Mutations in a nanobody directed at an EthD domain-containing protein

Target, EthD domain-containing protein: MSRPLGLPSLTGRGGTHGPPATLDHHAGNDTQQAHDAFLRIATNRRERTMIKVSILYPYREGGRFDVDYYCGTHMPLAAKLFGAALKGWSVDIGINAGPPGSPPPFVAAGHFLFDTADAFYEVFKPASDTLLADIPNYTDGGNGKILISEVKVTV

Starting nanobody, numbered sequentially along the chain: QVQLVESGGGSVQAGGSLRLSCAASGNIDDTNTFGWFRQAPGKEREGVAALNVQFGLTYYADSVKGRFTVSLDNAKNTVYLQMNSLKPEDTALYYCAALLRMGADDYLDPDEYDYWGQGTQVTVSA

Predicted starting complex, target first:
């Protein structure tokens, strides 16, 4: 009997390296060392393409979504299971759609950052049974939406 | 509402192969998981295979691992069960099922599933 593990029913349920550090400086050129280090950092950031895995929980009138459990138990469990491959995570809770006071299209969104999609799938496969089995603990939700995307711009 | 229609059943000799199809229609974009189940005469319905479309994960009963493969053709909204190296013990009425709920404790548990097809008969002769 196989138990699904991983992020909750999030169908439809998400790149870096440093610049080459070629530093050419002498004791009298400490400013050059700082400039070279800065360029290495800037080049590294420009070469990175991160992958974001977004798990979007559609809003359902009368549906259950336990925000405290999701933020305090489920997402930390995912982070622990994903380990060093996970570069960051966040949770958004829906307030409304464009019109104030309107129902949000999503009650919640969980986001995970990885260097590549393969890095996500490698850690998700062994974690999936545990994570998917945990979903009923915070939602009675229907079909989830999963977006795996490139982070093209961060300002 | 999801409608599921199975086809491809029939009679085959042991060692043979069959491919079952499950055509899905209706609000199928809401489906998180498709499952294949079977019921032999005098036995309870049991899970055979499942495909979680959210992450592309597949699940198989131990009795069919390595012989059966579940897959999805999104363009045709059709779930397949490829059955190879068939045995007389595989004889059963086979059902396709859809699970709309995100996550489940056991994707091979028929009680997790929301919508069911009417079944297609598979008979494997010794």
């Amino acid at each position: 009997m196989s138990r699904p593990l991983g992020l909750p029913s999030l169908t439809g349920r998400g790149g870096t390296h440093g610049p080459p550090a070629t530093l050419d400086h002498h004791a009298g050129n400490d400013t050059q060392q700082a400039h070279d280090a800065f360029l290495r950092i800037a080049t590294n950031r420009r070469e990175r393409t991160m992958i974001k895995v977004s798990i979007l929980y559609p809003y359902r009138e009368g549906g259950r979504f336990d925000v405290d459990y999701y933020c305090g138990t489920h997402m930390p469990l995912a982070a622990k299971l994903f380990g060093a491959a996970l570069k960051g995570w966040s949770v958004d809770i829906g307030i409304n759609a464009g019109p104030p006071g309107s129902p949000p299209p999503f009650v919640a969104a969980g986001h995970f950052l990885f260097d590549t999609a393969d890095a996500f799938y490698e850690v998700f496969k062994p974690a999936s049974d545990t994570l998917l089995a945990d979903i009923p603990n915070y939602t009675d939700g229907g079909n989830g939406k999963i977006l795996i995307s490139e982070v093209k711009v961060t300002v | 509402q999801v409608q599921l229609v199975e086809s491809g059943g029939g009679s085959v000799q042991a060692g043979g192969s069959l491919r079952l199809s499950c055509a899905a229609s209706g609000n199928i974009d809401d489906t998180n998981t498709f499952g294949w189940f079977r019921q032999a005469p005098g036995k309870e319905r049991e899970g055979v295979a499942a495909l979680n479309v959210q992450f592309g994960l597949t699940y198989y009963a131990d009795s069919v691992k390595g012989r059966f493969t579940v897959s999805l053709d999104n363009a045709k909204n059709t779930v397949y069960l490829q059955m190879n190296s068939l045995k007389p013990e595989d004889t059963a009425l086979y059902y396709c099922a859809a699970l709309l709920r995100m996550g489940a404790d056991d994707y091979l548990d028929p009680d997790e599933y929301d919508y069911w097809g009417q079944g297609t008969q598979v008979t494997v002769s010794a």

All structures and binding effects described here are computed predictions, not experimental measurements.

Design 1. V53S and D106N are made in the starting nanobody, the first template. Neither Val53 in CDR2 nor Asp106 in CDR3 touches the target consistently. The design ranks far lower. It cannot be placed reliably on the target, and the original contacts do not explain why.

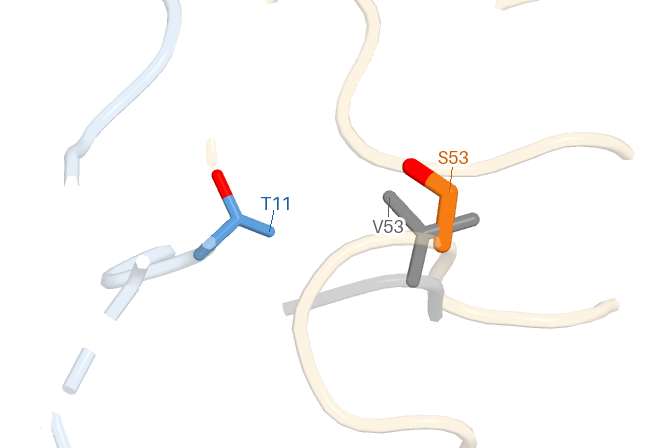
V53S overlaid on the template pose near target Thr11, with the old side chain gray, the new one orange and target residues blue. Only one of the repeated predictions is pictured each time, with dashes for its possible hydrogen bonds; the text goes by what most predictions agree on, which may be fewer bonds.

Design 2. D29R reverses a CDR1 charge at a residue with a backbone hydrogen bond to target Asn143, and A104I enlarges a CDR3 residue that grazes target Leu132 and Ala133. Predicted affinity is much lower. No dependable pose emerges; either the charge or the bulk could be responsible.

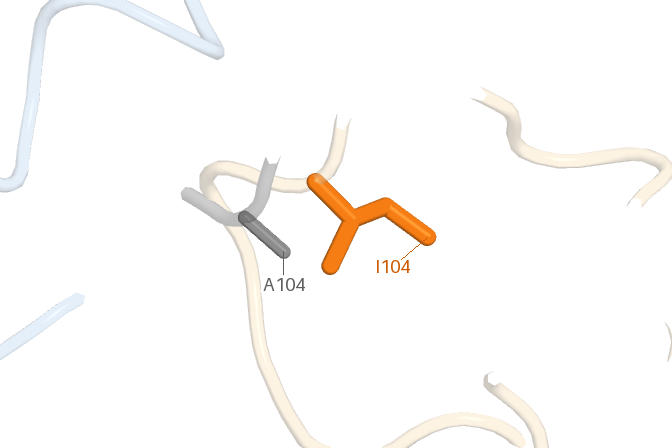
A104I, with no target residue near enough to be drawn.

Design 3. F55I, D106S and Y107F are combined. Phe55 in CDR2 rests against target Phe120, Phe124 and Ile146, Tyr107 in CDR3 leans on target Leu132, and Asp106 has no regular partner. The calculation strongly disfavors the set and leaves its pose uncertain. Isoleucine may cover the aromatic patch less well than a flat ring, although its effect is not isolated.

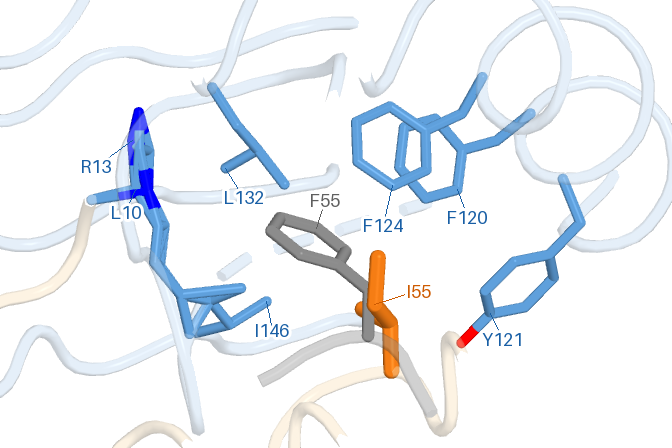
F55I overlaid on the template pose among target Phe120, Phe124, Leu132 and Ile146.

Design 4. L100F alters a CDR3 residue whose backbone hydrogen-bonds to that of target Asn143, while Y107F removes the hydroxyl from the ring against target Leu132. The pair is predicted to destabilize the complex greatly. With the pose unresolved, crowding at position 100 and loss of the hydroxyl both remain possible causes.

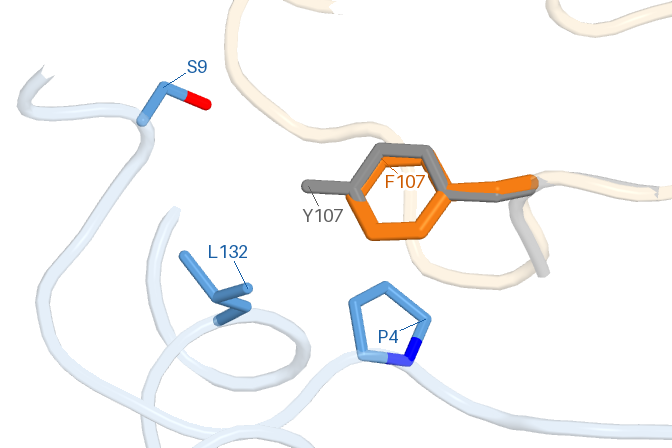
Y107F overlaid on the template pose near target Pro4, Ser9 and Leu132.

Design 5. Q54D replaces the CDR2 glutamine lying against target Ile146, and Y107W enlarges the ring at target Leu132. This design ranks well below the template. Its placement is unreliable, perhaps because a carboxylate is costly to bury beside isoleucine or because the indole does not fit.

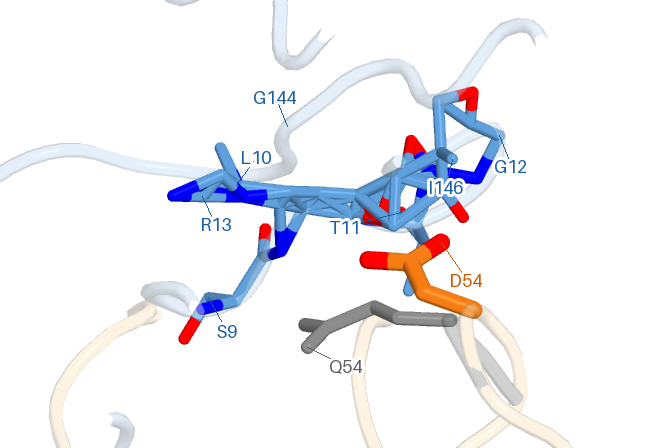
Q54D overlaid on the template pose near target Arg13, Gly144 and Ile146.

Design 6. N32L changes a CDR1 residue that lies against target Asn143 and hydrogen-bonds to it; Y107R changes the neighbor of target Leu132. Predicted affinity is lower. No clear pose is found, but both mutations plausibly mismatch their partners, putting hydrocarbon beside an amide and charge beside a leucine.

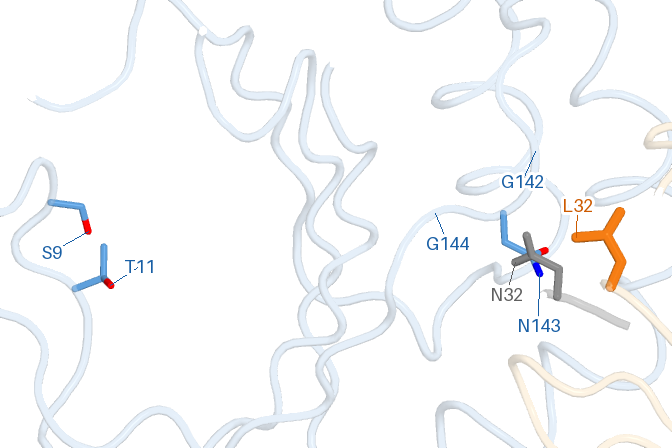
N32L with target Gly142, Asn143 and Gly144.

Design 7. V53L, Y59F and L100A are introduced together. Val53 has no lasting contact, Tyr59 in CDR2 brushes target Asp129 and Leu132, and Leu100 bonds to target Asn143 through the backbone. The result ranks much lower. The model settles on no pose; since these side chains contribute little directly, altered loop support is one possibility.

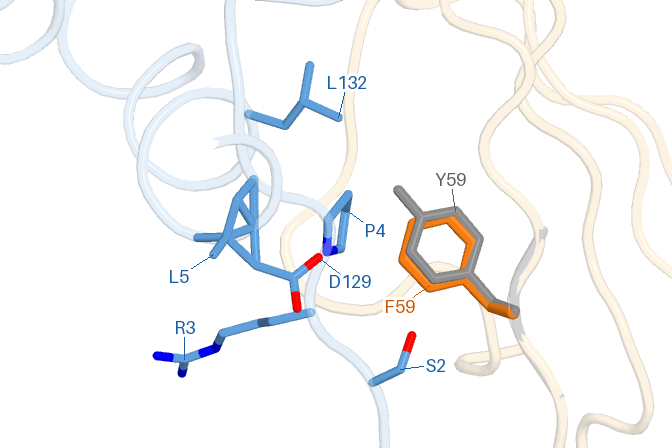
Y59F overlaid on the template pose near target Pro4, Asp129 and Leu132.

Design 8. N32S and Q54N shorten two polar side chains, the first hydrogen-bonded to target Asn143 and the second resting on target Ile146. The calculation strongly favors the pair, and both mutations enter the template. Ser32 stays against target Asn143 without the hydrogen bond. Asn54 keeps the Ile146 contact and now bonds to target Asn143 and the Gly144 backbone, while binder Thr31 gains a backbone hydrogen bond to Asn143. The shorter residues probably let this target loop nestle between CDR1 and CDR2, though their shares cannot be separated.

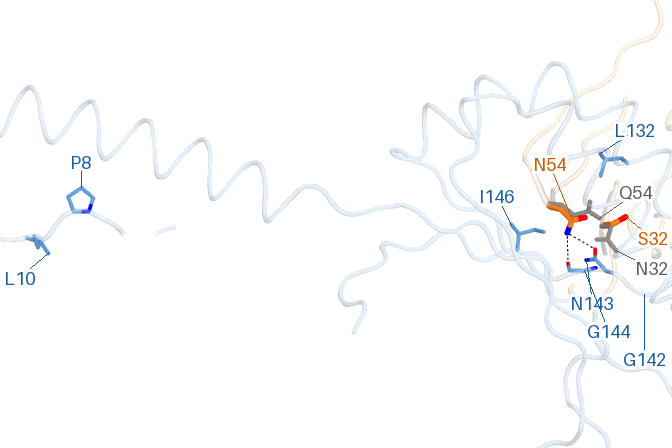
Q54N and N32S around target Asn143, Gly144 and Ile146.

Design 9. S32I, L57N and G103D touch all three CDRs. Ser32 adjoins target Asn143, Leu57 lies on target Phe124 and Ser128, and Gly103 skims target Leu132 and Ile135. Predicted affinity falls sharply. No pose is trustworthy; bulk at position 32 or polar groups facing the hydrophobic helical surface could account for the loss.

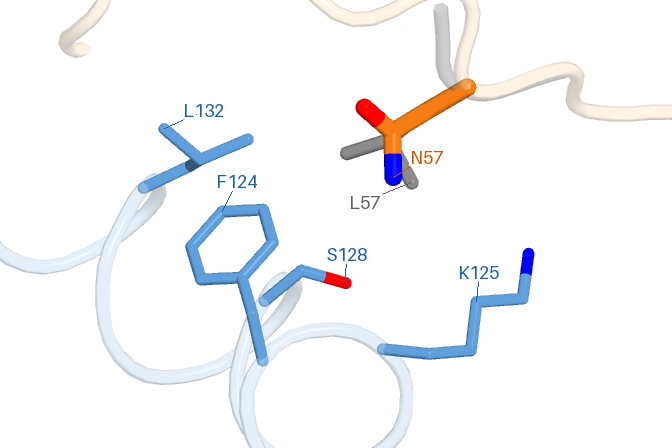
L57N overlaid on the template pose near target Phe124, Ser128 and Leu132.

Design 10. T31V swaps a hydroxyl for a methyl on a residue with a backbone hydrogen bond to target Asn143, and E112I removes a CDR3 charge that has no consistent target partner. The design ranks higher and becomes the template. Val31 keeps the bond, which needs no hydroxyl, and Ile112 remains out of regular contact. Binder Met102 gains target Tyr57 but loses target Ile55 and Asn143, and binder Leu57 loses target Ser128. These small exchanges do not clearly explain the gain.

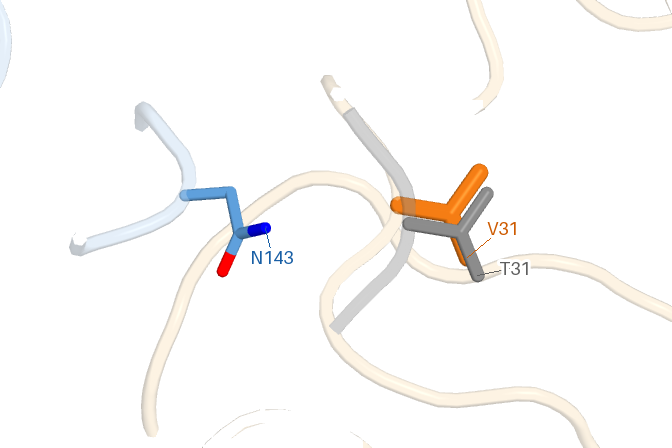
T31V beside target Asn143.

Design 11. R101F replaces the CDR3 arginine lying against target Gly141, and D111N neutralizes a residue with no persistent target contact. Together they are predicted to destabilize the complex severely. The pose is indeterminate, so neither mutation can be singled out.

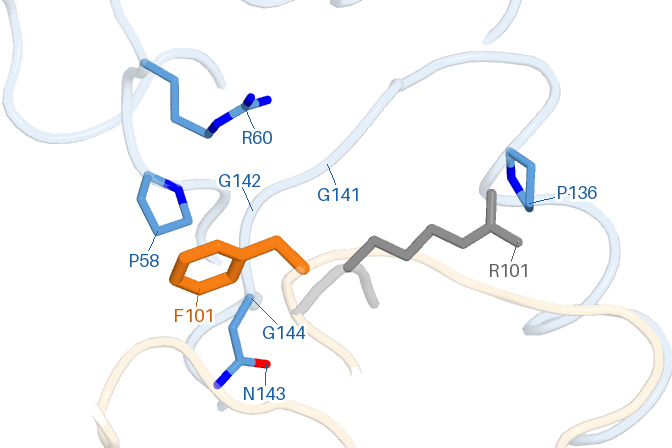
R101F overlaid on the template pose near target Pro136, Gly141 and Gly142.

Design 12. R101F, again replacing the arginine at target Gly141, is paired with D105K and D106N. Asp105 only grazes target Ala133, and Asp106 has no stable partner. Predicted affinity is higher, and all three mutations join the template. The pose shifts: Phe101 spreads across target Ile135, Pro136, Thr139, Asp140 and Gly141, Lys105 rests on target Ala133, and Asn106 still lacks a partner. A flat ring plausibly suits this shelf of aliphatic groups and backbone. However, R101F and D106N also occur in the much lower-ranked designs 11 and 1, respectively, so the benefit appears to depend on context.

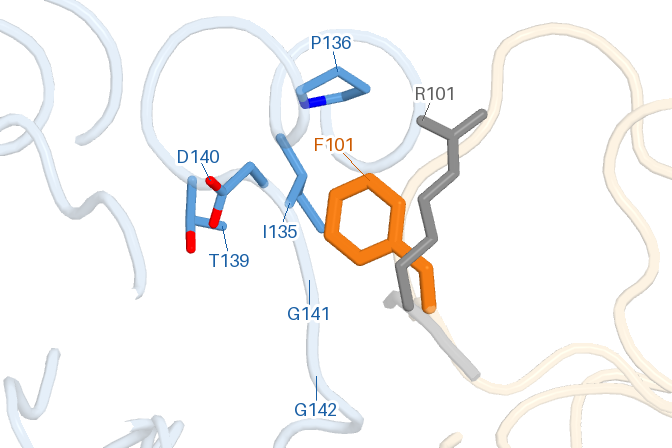
R101F against target Ile135, Pro136, Thr139, Asp140 and Gly141.

Design 13. S32G removes the side chain next to target Asn143, and F101Y adds a hydroxyl to the ring on the target's Ile135–Gly141 shelf. The calculation disfavors this design. Tyr101 keeps the ring's contacts and hydrogen-bonds to the target Thr139 backbone. Binder Phe55 gains target Leu132, Met102 regains target Ile55, and Lys105 bonds to the target Ala133 backbone, but Gly32 hardly reaches Asn143. Looser packing there, a more flexible CDR1 or the cost of desolvating the hydroxyl may outweigh the additions.

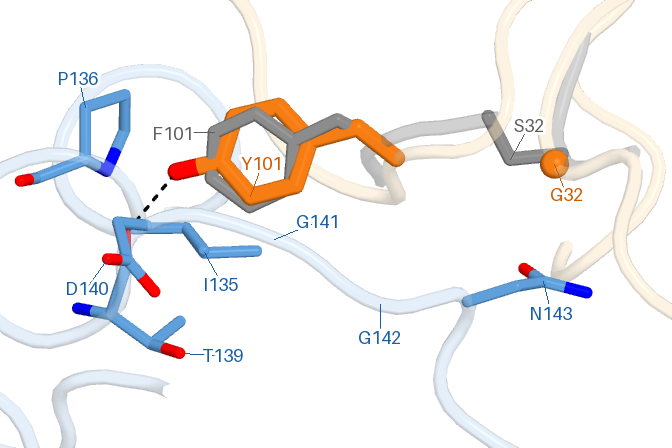
F101Y and S32G with target Pro136, Thr139, Gly141 and Asn143.

Design 14. N54Q, M102N and A104S are applied. Asn54 bonds to target Asn143 and Gly144 and touches Ile146. Met102 lies among target Tyr57, Ile135 and Gly144 and pairs backbones with Gly142, as Ala104 does with target Leu132. The design ranks far lower. In a shifted pose, Gln54 keeps its bond only to Gly144, Asn102 trades the methionine's contacts for a backbone bond to Asn143, and Ser104 loses the Leu132 bond. Binder Asp29 and Val31 lose their backbone bonds to the target, while Asp30 and Leu100 gain bonds to Asn143 and Leu57 meets target Phe124. Vacating the methionine's largely nonpolar site is a likely contributor.

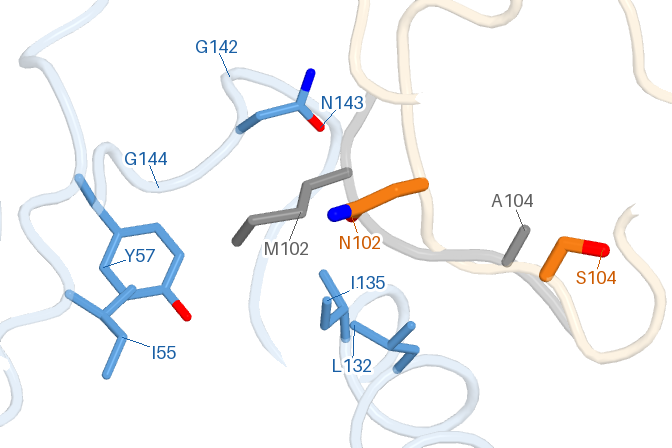
M102N and A104S near target Ile55, Tyr57, Leu132 and Ile135.

Design 15. D30G and L100N change residues in slight contact with target Asn143 and, for Leu100, Gly142. N54Q lengthens the amide at target Asn143, Gly144 and Ile146. Predicted affinity drops steeply. Gln54 retains those interactions and Asn100 stays peripheral, but the pose moves. Gly30 gains a backbone bond to Asn143 and Met102 reaches target Ile55, whereas binder Asp29, Val31 and Ser32 lose their hold on Asn143. CDR1 seems to slip out of register, and any of the mutations could contribute.

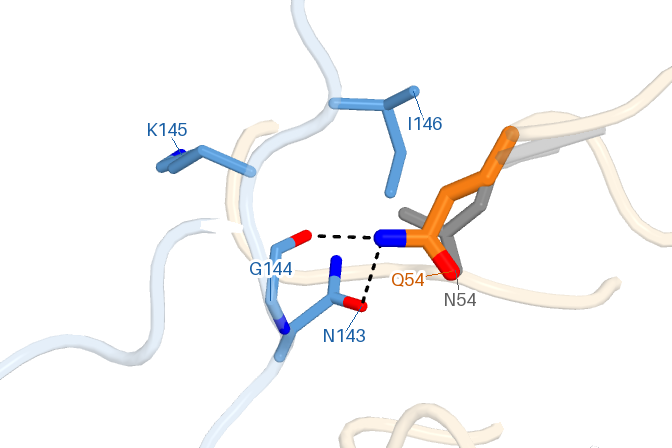
N54Q beside target Asn143, Gly144, Lys145 and Ile146.

Design 16. F55M, L100E and Y107L are combined. Binder Phe55 sits among target Ile55, Phe120, Phe124 and Ile146, Leu100 skirts target Gly142 and Asn143, and Tyr107 covers target Leu132. The set is heavily disfavored by the calculation. No credible pose results; removing both rings may sacrifice rigid hydrophobic packing, and the added charge may also cost.

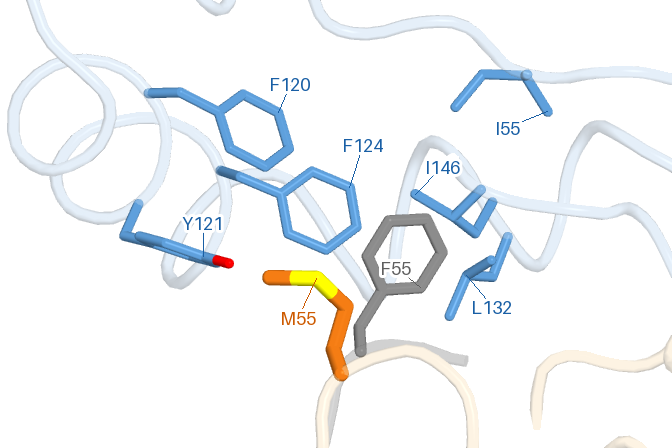
F55M overlaid on the template pose among target Ile55, Phe120, Phe124 and Ile146.

Design 17. V31L, L100Y and A104Y all add bulk. Val31 and Ala104 make backbone bonds to target Asn143 and Leu132, respectively, and Leu100 lightly contacts target Gly142 and Asn143. The design ranks much lower. Leu31 and Tyr100 only brush Asn143, and Tyr104 has no sustained contact. Binder Asp29 and Ser32 also lose Asn143, and Phe101 loses target Thr139. A new salt bridge from Asp30 to target Lys145 and contact between Leu57 and target Phe124 do not compensate, suggesting that larger side chains disrupt the close backbone approach.

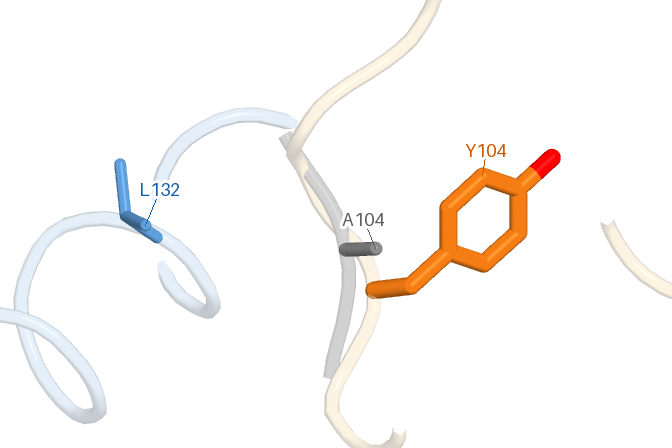
A104Y near target Leu132.

Design 18. L100F enlarges the residue at the edge of target Gly142 and Asn143, and G103R adds a long cation where glycine skims target Leu132, Ile135 and Pro136. The mutations are predicted to destabilize the complex substantially. The pose is undefined; arginine may be too large and polar for this surface, or CDR3 may need glycine's flexibility.

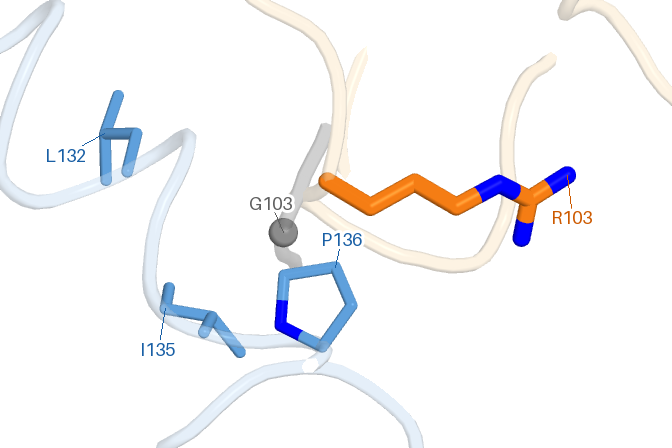
G103R near target Leu132, Ile135 and Pro136.

Design 12 is the best overall. It carries T31V, N32S, Q54N, R101F, D105K, D106N and E112I, ranks far above the starting nanobody and has a confidently predicted interface.

Final nanobody: QVQLVESGGGSVQAGGSLRLSCAASGNIDDVSTFGWFRQAPGKEREGVAALNVNFGLTYYADSVKGRFTVSLDNAKNTVYLQMNSLKPEDTALYYCAALLFMGAKNYLDPDIYDYWGQGTQVTVSA

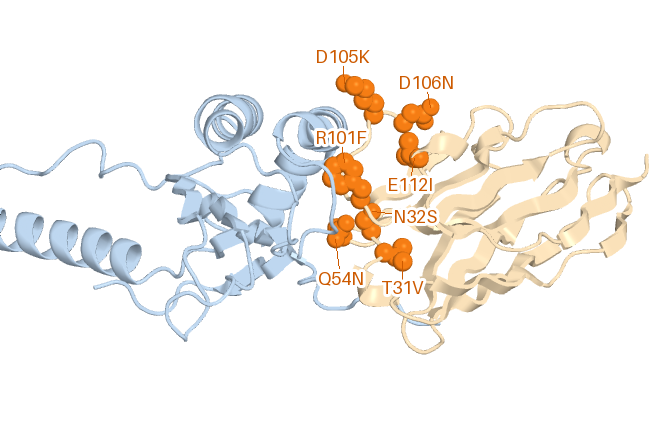
The final complex, with the target pale blue, the nanobody pale orange and side chains that differ from the start shown as orange spheres.

The predictions favor a binder that fits closely around the target's Gly141–Gly144 loop and covers the hydrophobic surfaces beside it. Because the mutations always come in groups, preferences at single positions remain inferences. Target Asn143 is the polar center, held by backbone bonds from binder Asp29 and Val31, a small Ser32 and a short amide at Asn54, which also bonds to the target Gly144 backbone.

The hydrophobic surfaces appear to want an aromatic Phe55 against target Ile55, Phe120, Phe124 and Ile146, and a flexible, nonpolar Met102 at target Tyr57 and Ile135, with its backbone paired to Gly142. Phe101 suits the Ile135–Gly141 shelf when accompanied by Lys105 and Asn106. Along the helical face, Leu57 meets target Ser128, Tyr107 covers target Leu132, and small Gly103 and Ala104 probably allow the backbone bond from Ala104 to Leu132.

The calculation disfavors every design that replaces Phe55, Leu100 or Tyr107, enlarges position 103 or 104, puts a bulky hydrophobe or glycine at 32, or restores glutamine at 54. An added hydrogen bond or salt bridge is not predicted to be enough when the fit around target Asn143 loosens.